# A nanobody against YjbR, side chain by side chain

The starting design was a 118-residue nanobody that placed all three CDR loops against a largely helical face of YjbR, a protein from Micrococcales. The structures and binding effects described here were model predictions, and experiments might show something different.

Target sequence: MTRNDRYEALRTALEQDPDLDVTAREGALFVRLTRFAFLEGDALAVRLPEGRADDLIERGIAELLRQDPELKARWVTIADTEDWSELAAEAHELASGHAPGNRS

Starting nanobody: QVQLVQSGGGLVQAGGSLRLSCAASVRNFFAMKMGWYRQAPGKQRELVADIKGDGVTNYADSGKGRFTISRDNAKNTVYLQMNRLKPEDTAVYYCHARRLISDDGEAWGQGTQVTVSS

In silico complex, binder last:
Amino acid sequence: MTRNDRYEALRTALEQDPDLDVTAREGALFVRLTRFAFLEGDALAVRLPEGRADDLIERGIAELLRQDPELKARWVTIADTEDWSELAAEAHELASGHAPGNRS
Amino acid sequence: QVQLVQSGGGLVQAGGSLRLSCAASVRNFFAMKMGWYRQAPGKQRELVADIKGDGVTNYADSGKGRFTISRDNAKNTVYLQMNRLKPEDTAVYYCHARRLISDDGEAWGQGTQVTVSS
């Protein structure tokens, strides 16, 4: 199973759950208008809270993907596909809290 | 704090079928690896099947080809379809949930008896 196949499985699973409000467009995953994940080369890029991202980098699970230094969140890449579902869910959670019109 | 509530199970004749269900009370169900284990009297609890949030499955040899794990992320529910049941499948079946990266969130369902008569 290729890395692209694993990404497509992730995309499909997220899009099929209507409660998550996920759409795929322009090579990335969105909740409403907020981008939270995309495939960067062979790794999954996800946007996570700064503290979580820094912890994952320290543990060797993630690598920093360069982002605007004014952000309180960081884009990181995740090479091990076994980690993608859990971290994509965390990224979705962050993005859901920042989306316009979010009611809770 | 993950809570798992199981349903399904019961008595069935050999060759029959059952479907087990497990509903999870958790905010990020997609993040959870869900699974089914079973335990016969006097034996260790053993994996039957598990499934990740993206749908990737893993099956133990004992039920391979007869059992199918699936999940409905919209309903926070995991299923085990058991076909062509044998008396050897008689056990208490447990739903299991865990995260892979975080050390918290592991939970077990209450168990359901499956009894297969010859």

Residues are numbered sequentially along each chain, not by an antibody scheme. In CDR1, F30 lay in a hydrophobic patch around target L14, while R27 and N28 reached target E93. In CDR2, K52 and D54 formed salt bridges with target E82 and R6, respectively. CDR3 gathered around target E86, using both side chains and backbone.

Each candidate was made from the best design so far, called the reference, and compared with it.

## CDR3 beside target E86

The first candidate, R99->H, replaced an arginine that lay against target E86 and formed a salt bridge with it. Predicted affinity was about unchanged, and the reference stayed. Histidine still touched E86, but the salt bridge disappeared, as did the contact between binder A31 and E86.

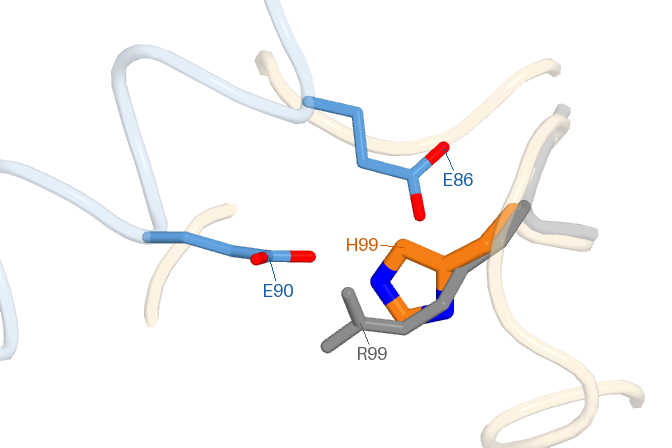
R99->H near target E86 and E90, with the old side chain gray, the new one orange and target residues blue. In every panel, a dashed line is a polar contact in that particular model; the text goes by what most predictions agree on, which may be fewer bonds.

R99->F exchanged the same salt-bridging arginine for a nonpolar ring. It was predicted to be tolerated, without a gain, so arginine remained. Phenylalanine rested on target E86, binder F30 reached target L20, and binder I101 lost its backbone hydrogen bond to target R59. Packing by a bulky side chain could apparently stand in for the charge.

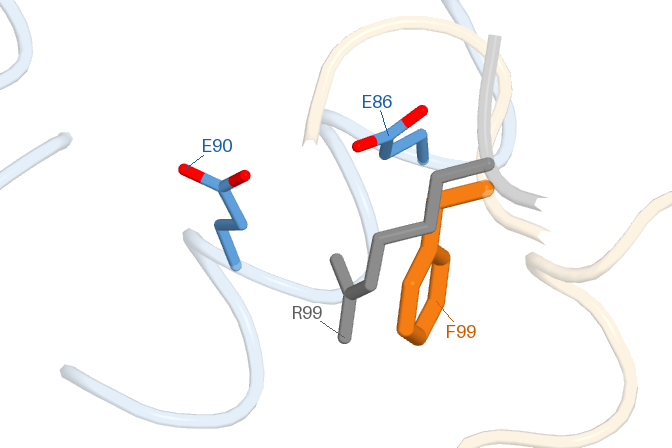
R99->F beside target E86 and E90.

## CDR1, CDR2 and the hydrophobic patch

M32->Y changed a residue with no consistent target contact. The substitution was predicted to strengthen binding and was carried forward. Tyrosine made no lasting contact either, but binder N28 gained a hydrogen bond to the backbone of target A89, suggesting an indirect effect on the shape of CDR1.

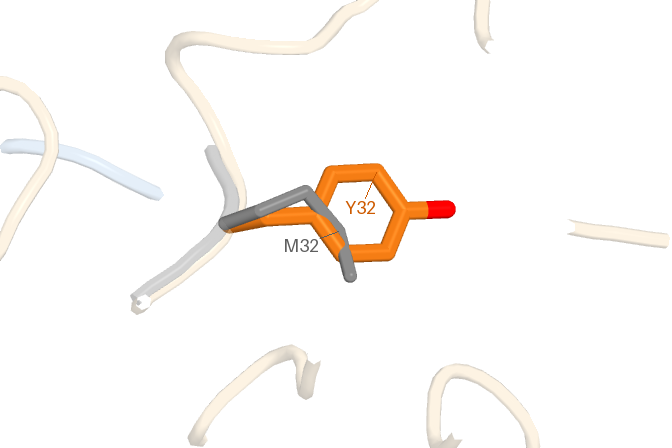
M32->Y, with no target residue near enough to draw.

F30->R put a charge in place of the ring touching target L10, A13, L14 and S85. Predicted affinity fell sharply, and the nanobody could not be placed reliably. This mostly nonpolar patch probably offered little to compensate for taking a charged group out of water.

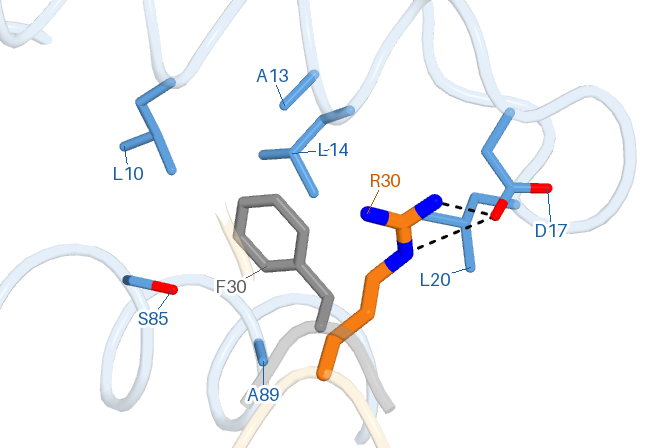
F30->R among target L10, A13, L14 and S85.

The next candidate combined F30->L, at the same patch, with G53->N, at a glycine that grazed target A13 and S85. It was far inferior by the score and had no dependable binding geometry. Leucine may have fitted poorly or asparagine may have crowded the target, but the pair could not separate those effects.

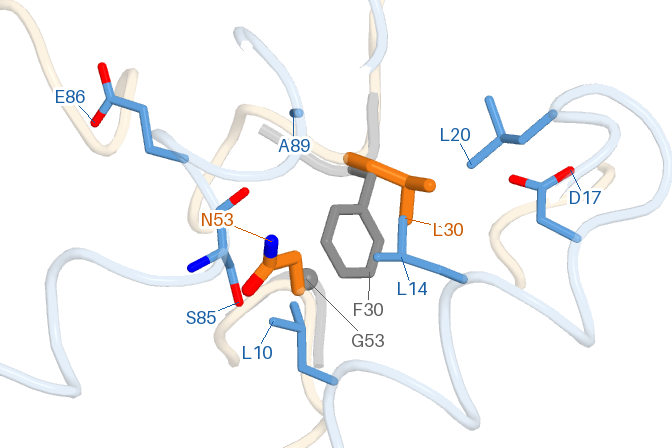
F30->L and G53->N, overlaid on the earlier pose near target L10, L14 and S85.

G53->E changed only that glycine beside target A13 and S85. It was predicted to be severely damaging, leaving the arrangement of the complex uncertain. Glycine takes little room and allows unusual backbone angles, and either property may have been needed here.

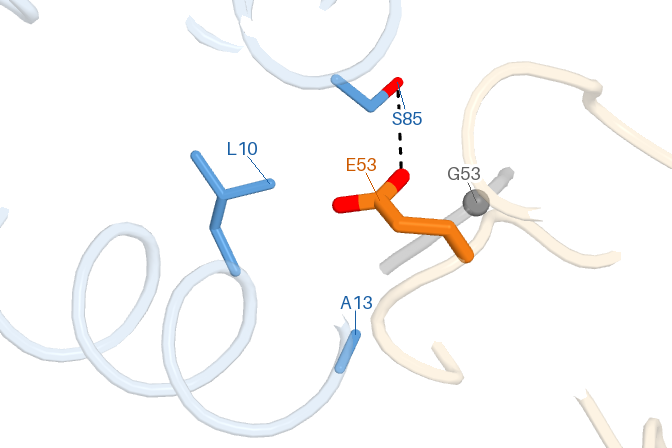
G53->E near target L10, A13 and S85.

F30->I swapped the ring on target L10, A13, L14 and S85 for a branched aliphatic side chain. Predicted affinity rose, and this became the reference. Isoleucine kept the A13 and L14 contacts, while binder D54 gained contact with target A9 and binder S102 gained hydrogen bonds to target R52 and E86. A compact hydrophobe may have let the other loops settle more closely. Leucine might have done likewise, but it had been tried only alongside G53->N.

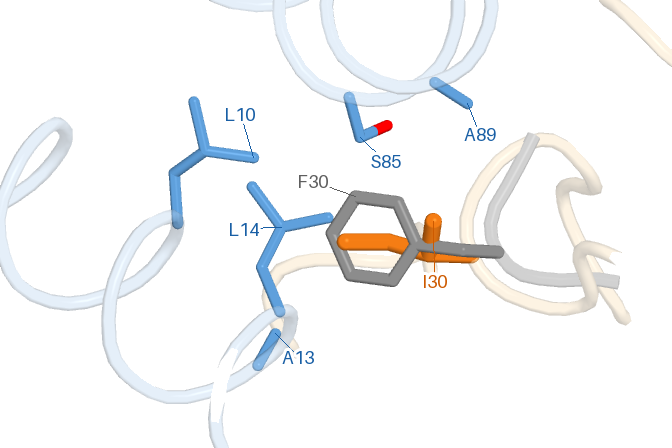
F30->I with target L10, A13, L14, S85 and A89.

## Across the three loops

G53->R and S102->I came together, altering the glycine near target A13 and S85 and the serine hydrogen-bonded to target R52 and E86. The candidate was a much poorer predicted binder, with no convincing placement. Crowding at position 53, loss of the serine hydroxyl, or both could have been responsible.

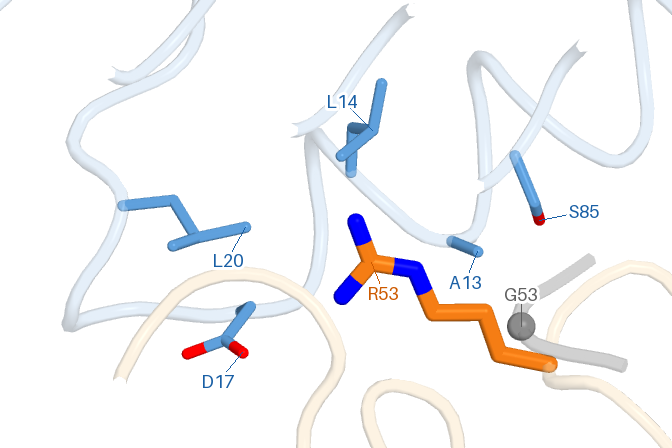
G53->R near target A13, L14, D17 and S85.

A31->L enlarged an alanine that brushed target S85, E86 and A89, while D54->G removed a side chain that paired with target R6 and touched A9. Together they were predicted to weaken binding greatly. No trustworthy complex emerged, leaving both the added bulk and the missing salt bridge as plausible causes.

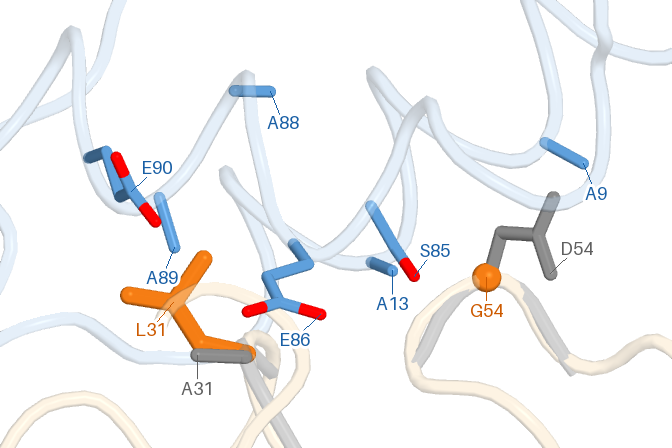
A31->L and D54->G, overlaid on the earlier pose near target A9, S85, E86 and A89.

T57->A, at a residue without regular target contact, was paired with I101->V. The isoleucine had touched target D83, E86 and L87 and made backbone hydrogen bonds to target R59 and E86. The pair was predicted to be advantageous, and both were kept. Valine preserved all those contacts, binder N28 gained a hydrogen bond to target E93, and binder V56 reached target M1. A subtle repositioning seemed possible, though neither substitution could be credited alone.

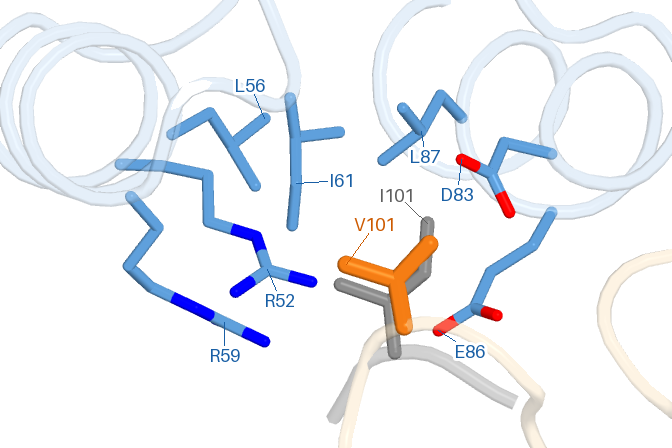
I101->V among target R59, D83, E86 and L87.

R27->Y and A31->N replaced the arginine paired with target E93 and the alanine now resting on target E86. Predicted affinity dropped steeply, and the binding mode was unresolved. Both candidates that enlarged A31 had fared badly, hinting at limited space, although each carried another substitution.

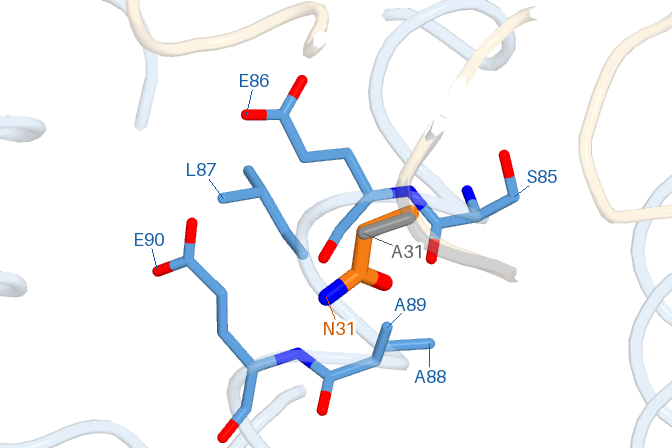
A31->N, overlaid on the earlier pose near target S85, E86 and A89.

## CDR2 between target R6 and E82

D54->N neutralized the aspartate that formed a salt bridge with target R6 and lay against A9 and L10. The candidate was far inferior by the score. Asparagine made only a backbone hydrogen bond to target S85, and binder N28, K52 and V56 lost their contacts with target E93, R6 and M1, respectively. Since asparagine is nearly the same size as aspartate, the negative charge was probably what mattered.

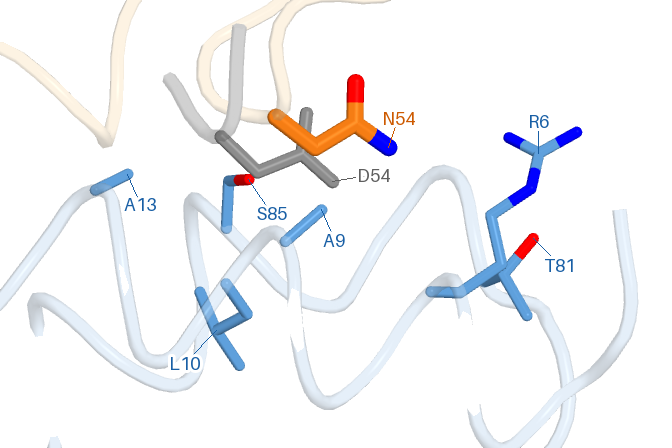
D54->N with target R6, A9, L10 and S85.

K52->L replaced a lysine that lay along target E82 in a salt bridge and also sat near the positive target R6. This was a better predicted binder and became the reference. Leucine still touched E82, although binder N28 no longer rested on target E93. Relief from repulsion by R6 may have outweighed the lost salt bridge.

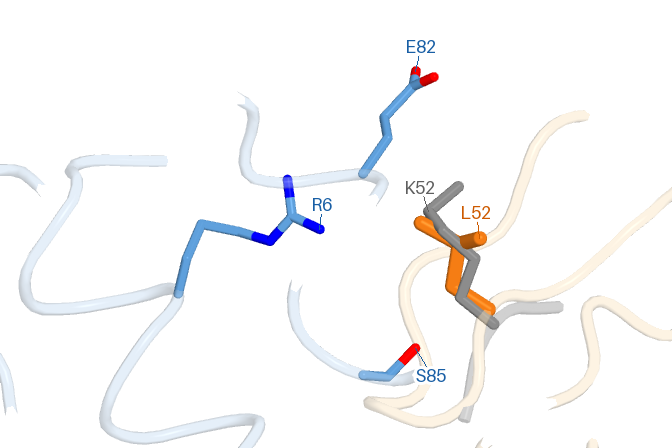
K52->L near target R6, E82 and S85.

## CDR1 and CDR3 along the acidic helix

R27->K kept a positive charge at the position paired with target E93. Predicted affinity held about level, and the reference stood. Lysine found no persistent partner, and binder N28 lost its hydrogen bond to the backbone of target A89. The salt bridge seemed to contribute little, as is common for charge pairs exposed to water.

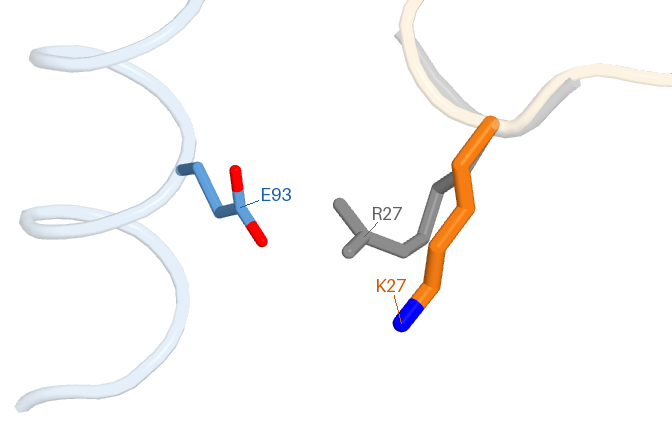
R27->K beside target E93.

L100->F enlarged a leucine that touched target E82 and made a backbone hydrogen bond to target E86. The substitution was predicted to weaken binding and was dropped. Phenylalanine made the same contacts, so they did not explain the decline.

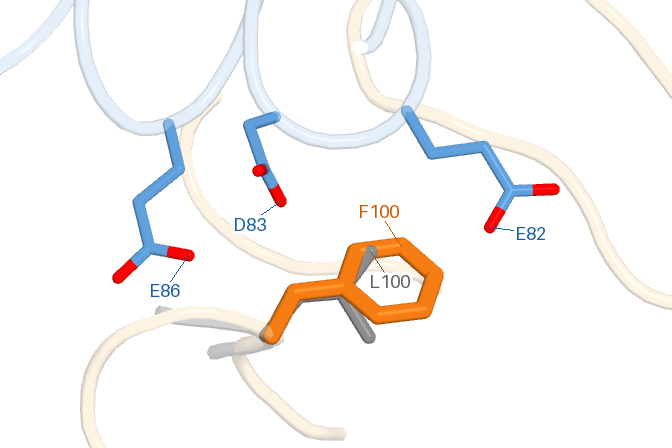
L100->F near target E82, D83 and E86.

R27->S replaced the partner of target E93 with a small, neutral residue. It was about equal by the score and was not adopted. Like lysine, serine held no contact, and the bond from binder N28 to target A89 disappeared. This tolerance cast more suspicion on A31->N in the earlier pair, though R27->Y was never tried alone.

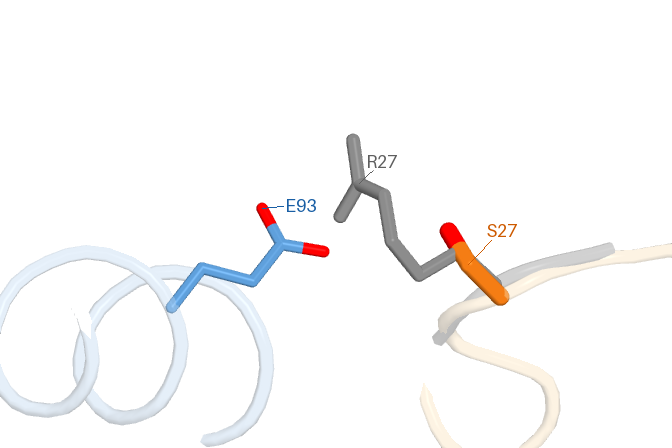
R27->S beside target E93.

R99->N shortened an arginine that by now lay on target E86, formed salt bridges with E86 and E90, and sat near target R52. Predicted affinity fell a long way, and no reliable complex was obtained. Since histidine and phenylalanine had been tolerated, lost bulk was a plausible cause. Those were tried in the starting design, however, and the charge may have become more important since.

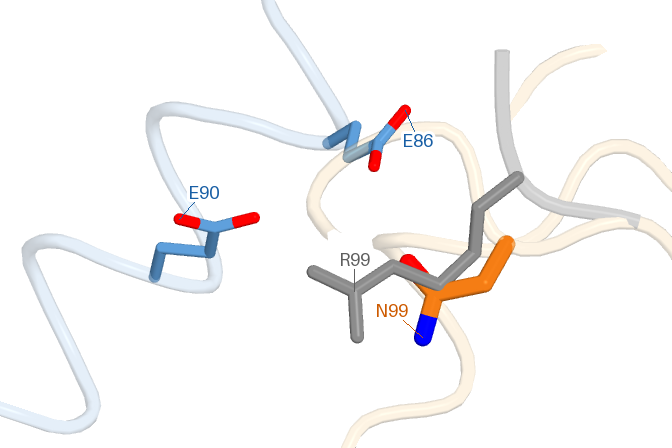
R99->N, overlaid on the earlier pose near target E86 and E90.

## The interface as a whole

The best design carried F30->I, M32->Y, K52->L, T57->A and I101->V. It was a far better predicted binder than the start, with a confidently modelled interface.

Final nanobody: QVQLVQSGGGLVQAGGSLRLSCAASVRNFIAYKMGWYRQAPGKQRELVADILGDGVANYADSGKGRFTISRDNAKNTVYLQMNRLKPEDTAVYYCHARRLVSDDGEAWGQGTQVTVSS

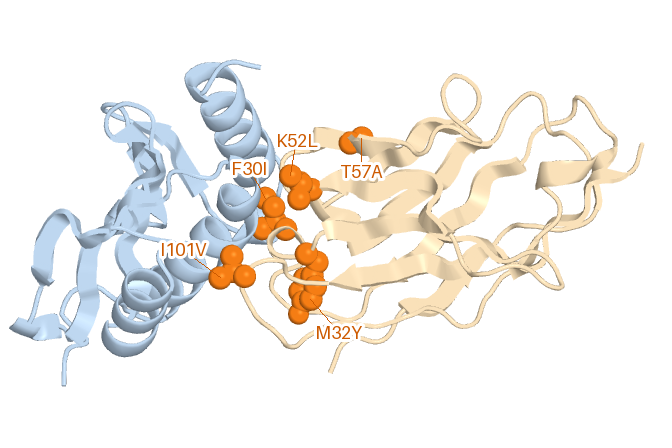
The final complex, with the target pale blue, the binder pale orange and side chains that differ from the start as orange spheres.

Against this face of YjbR, the predictions favored isoleucine at binder position 30 on target A13 and L14, a negative charge at 54 facing target R6, and a neutral leucine nearby at 52. They also favored tyrosine at 32, apparently for indirect support. In CDR3, they favored a loop organized around target E86, with a bulky side chain at 99, leucine over phenylalanine at 100, and backbone hydrogen bonds from positions 100 to 102. Valine at 101 and serine at 102 fitted that arrangement, though neither position was changed alone. Position 27 accepted lysine or serine despite losing its salt bridge.

The predictions argued against arginine in the hydrophobic patch, neutralizing binder D54, shrinking R99 to asparagine, and replacing G53. Less directly, they also favored keeping binder position 31 small.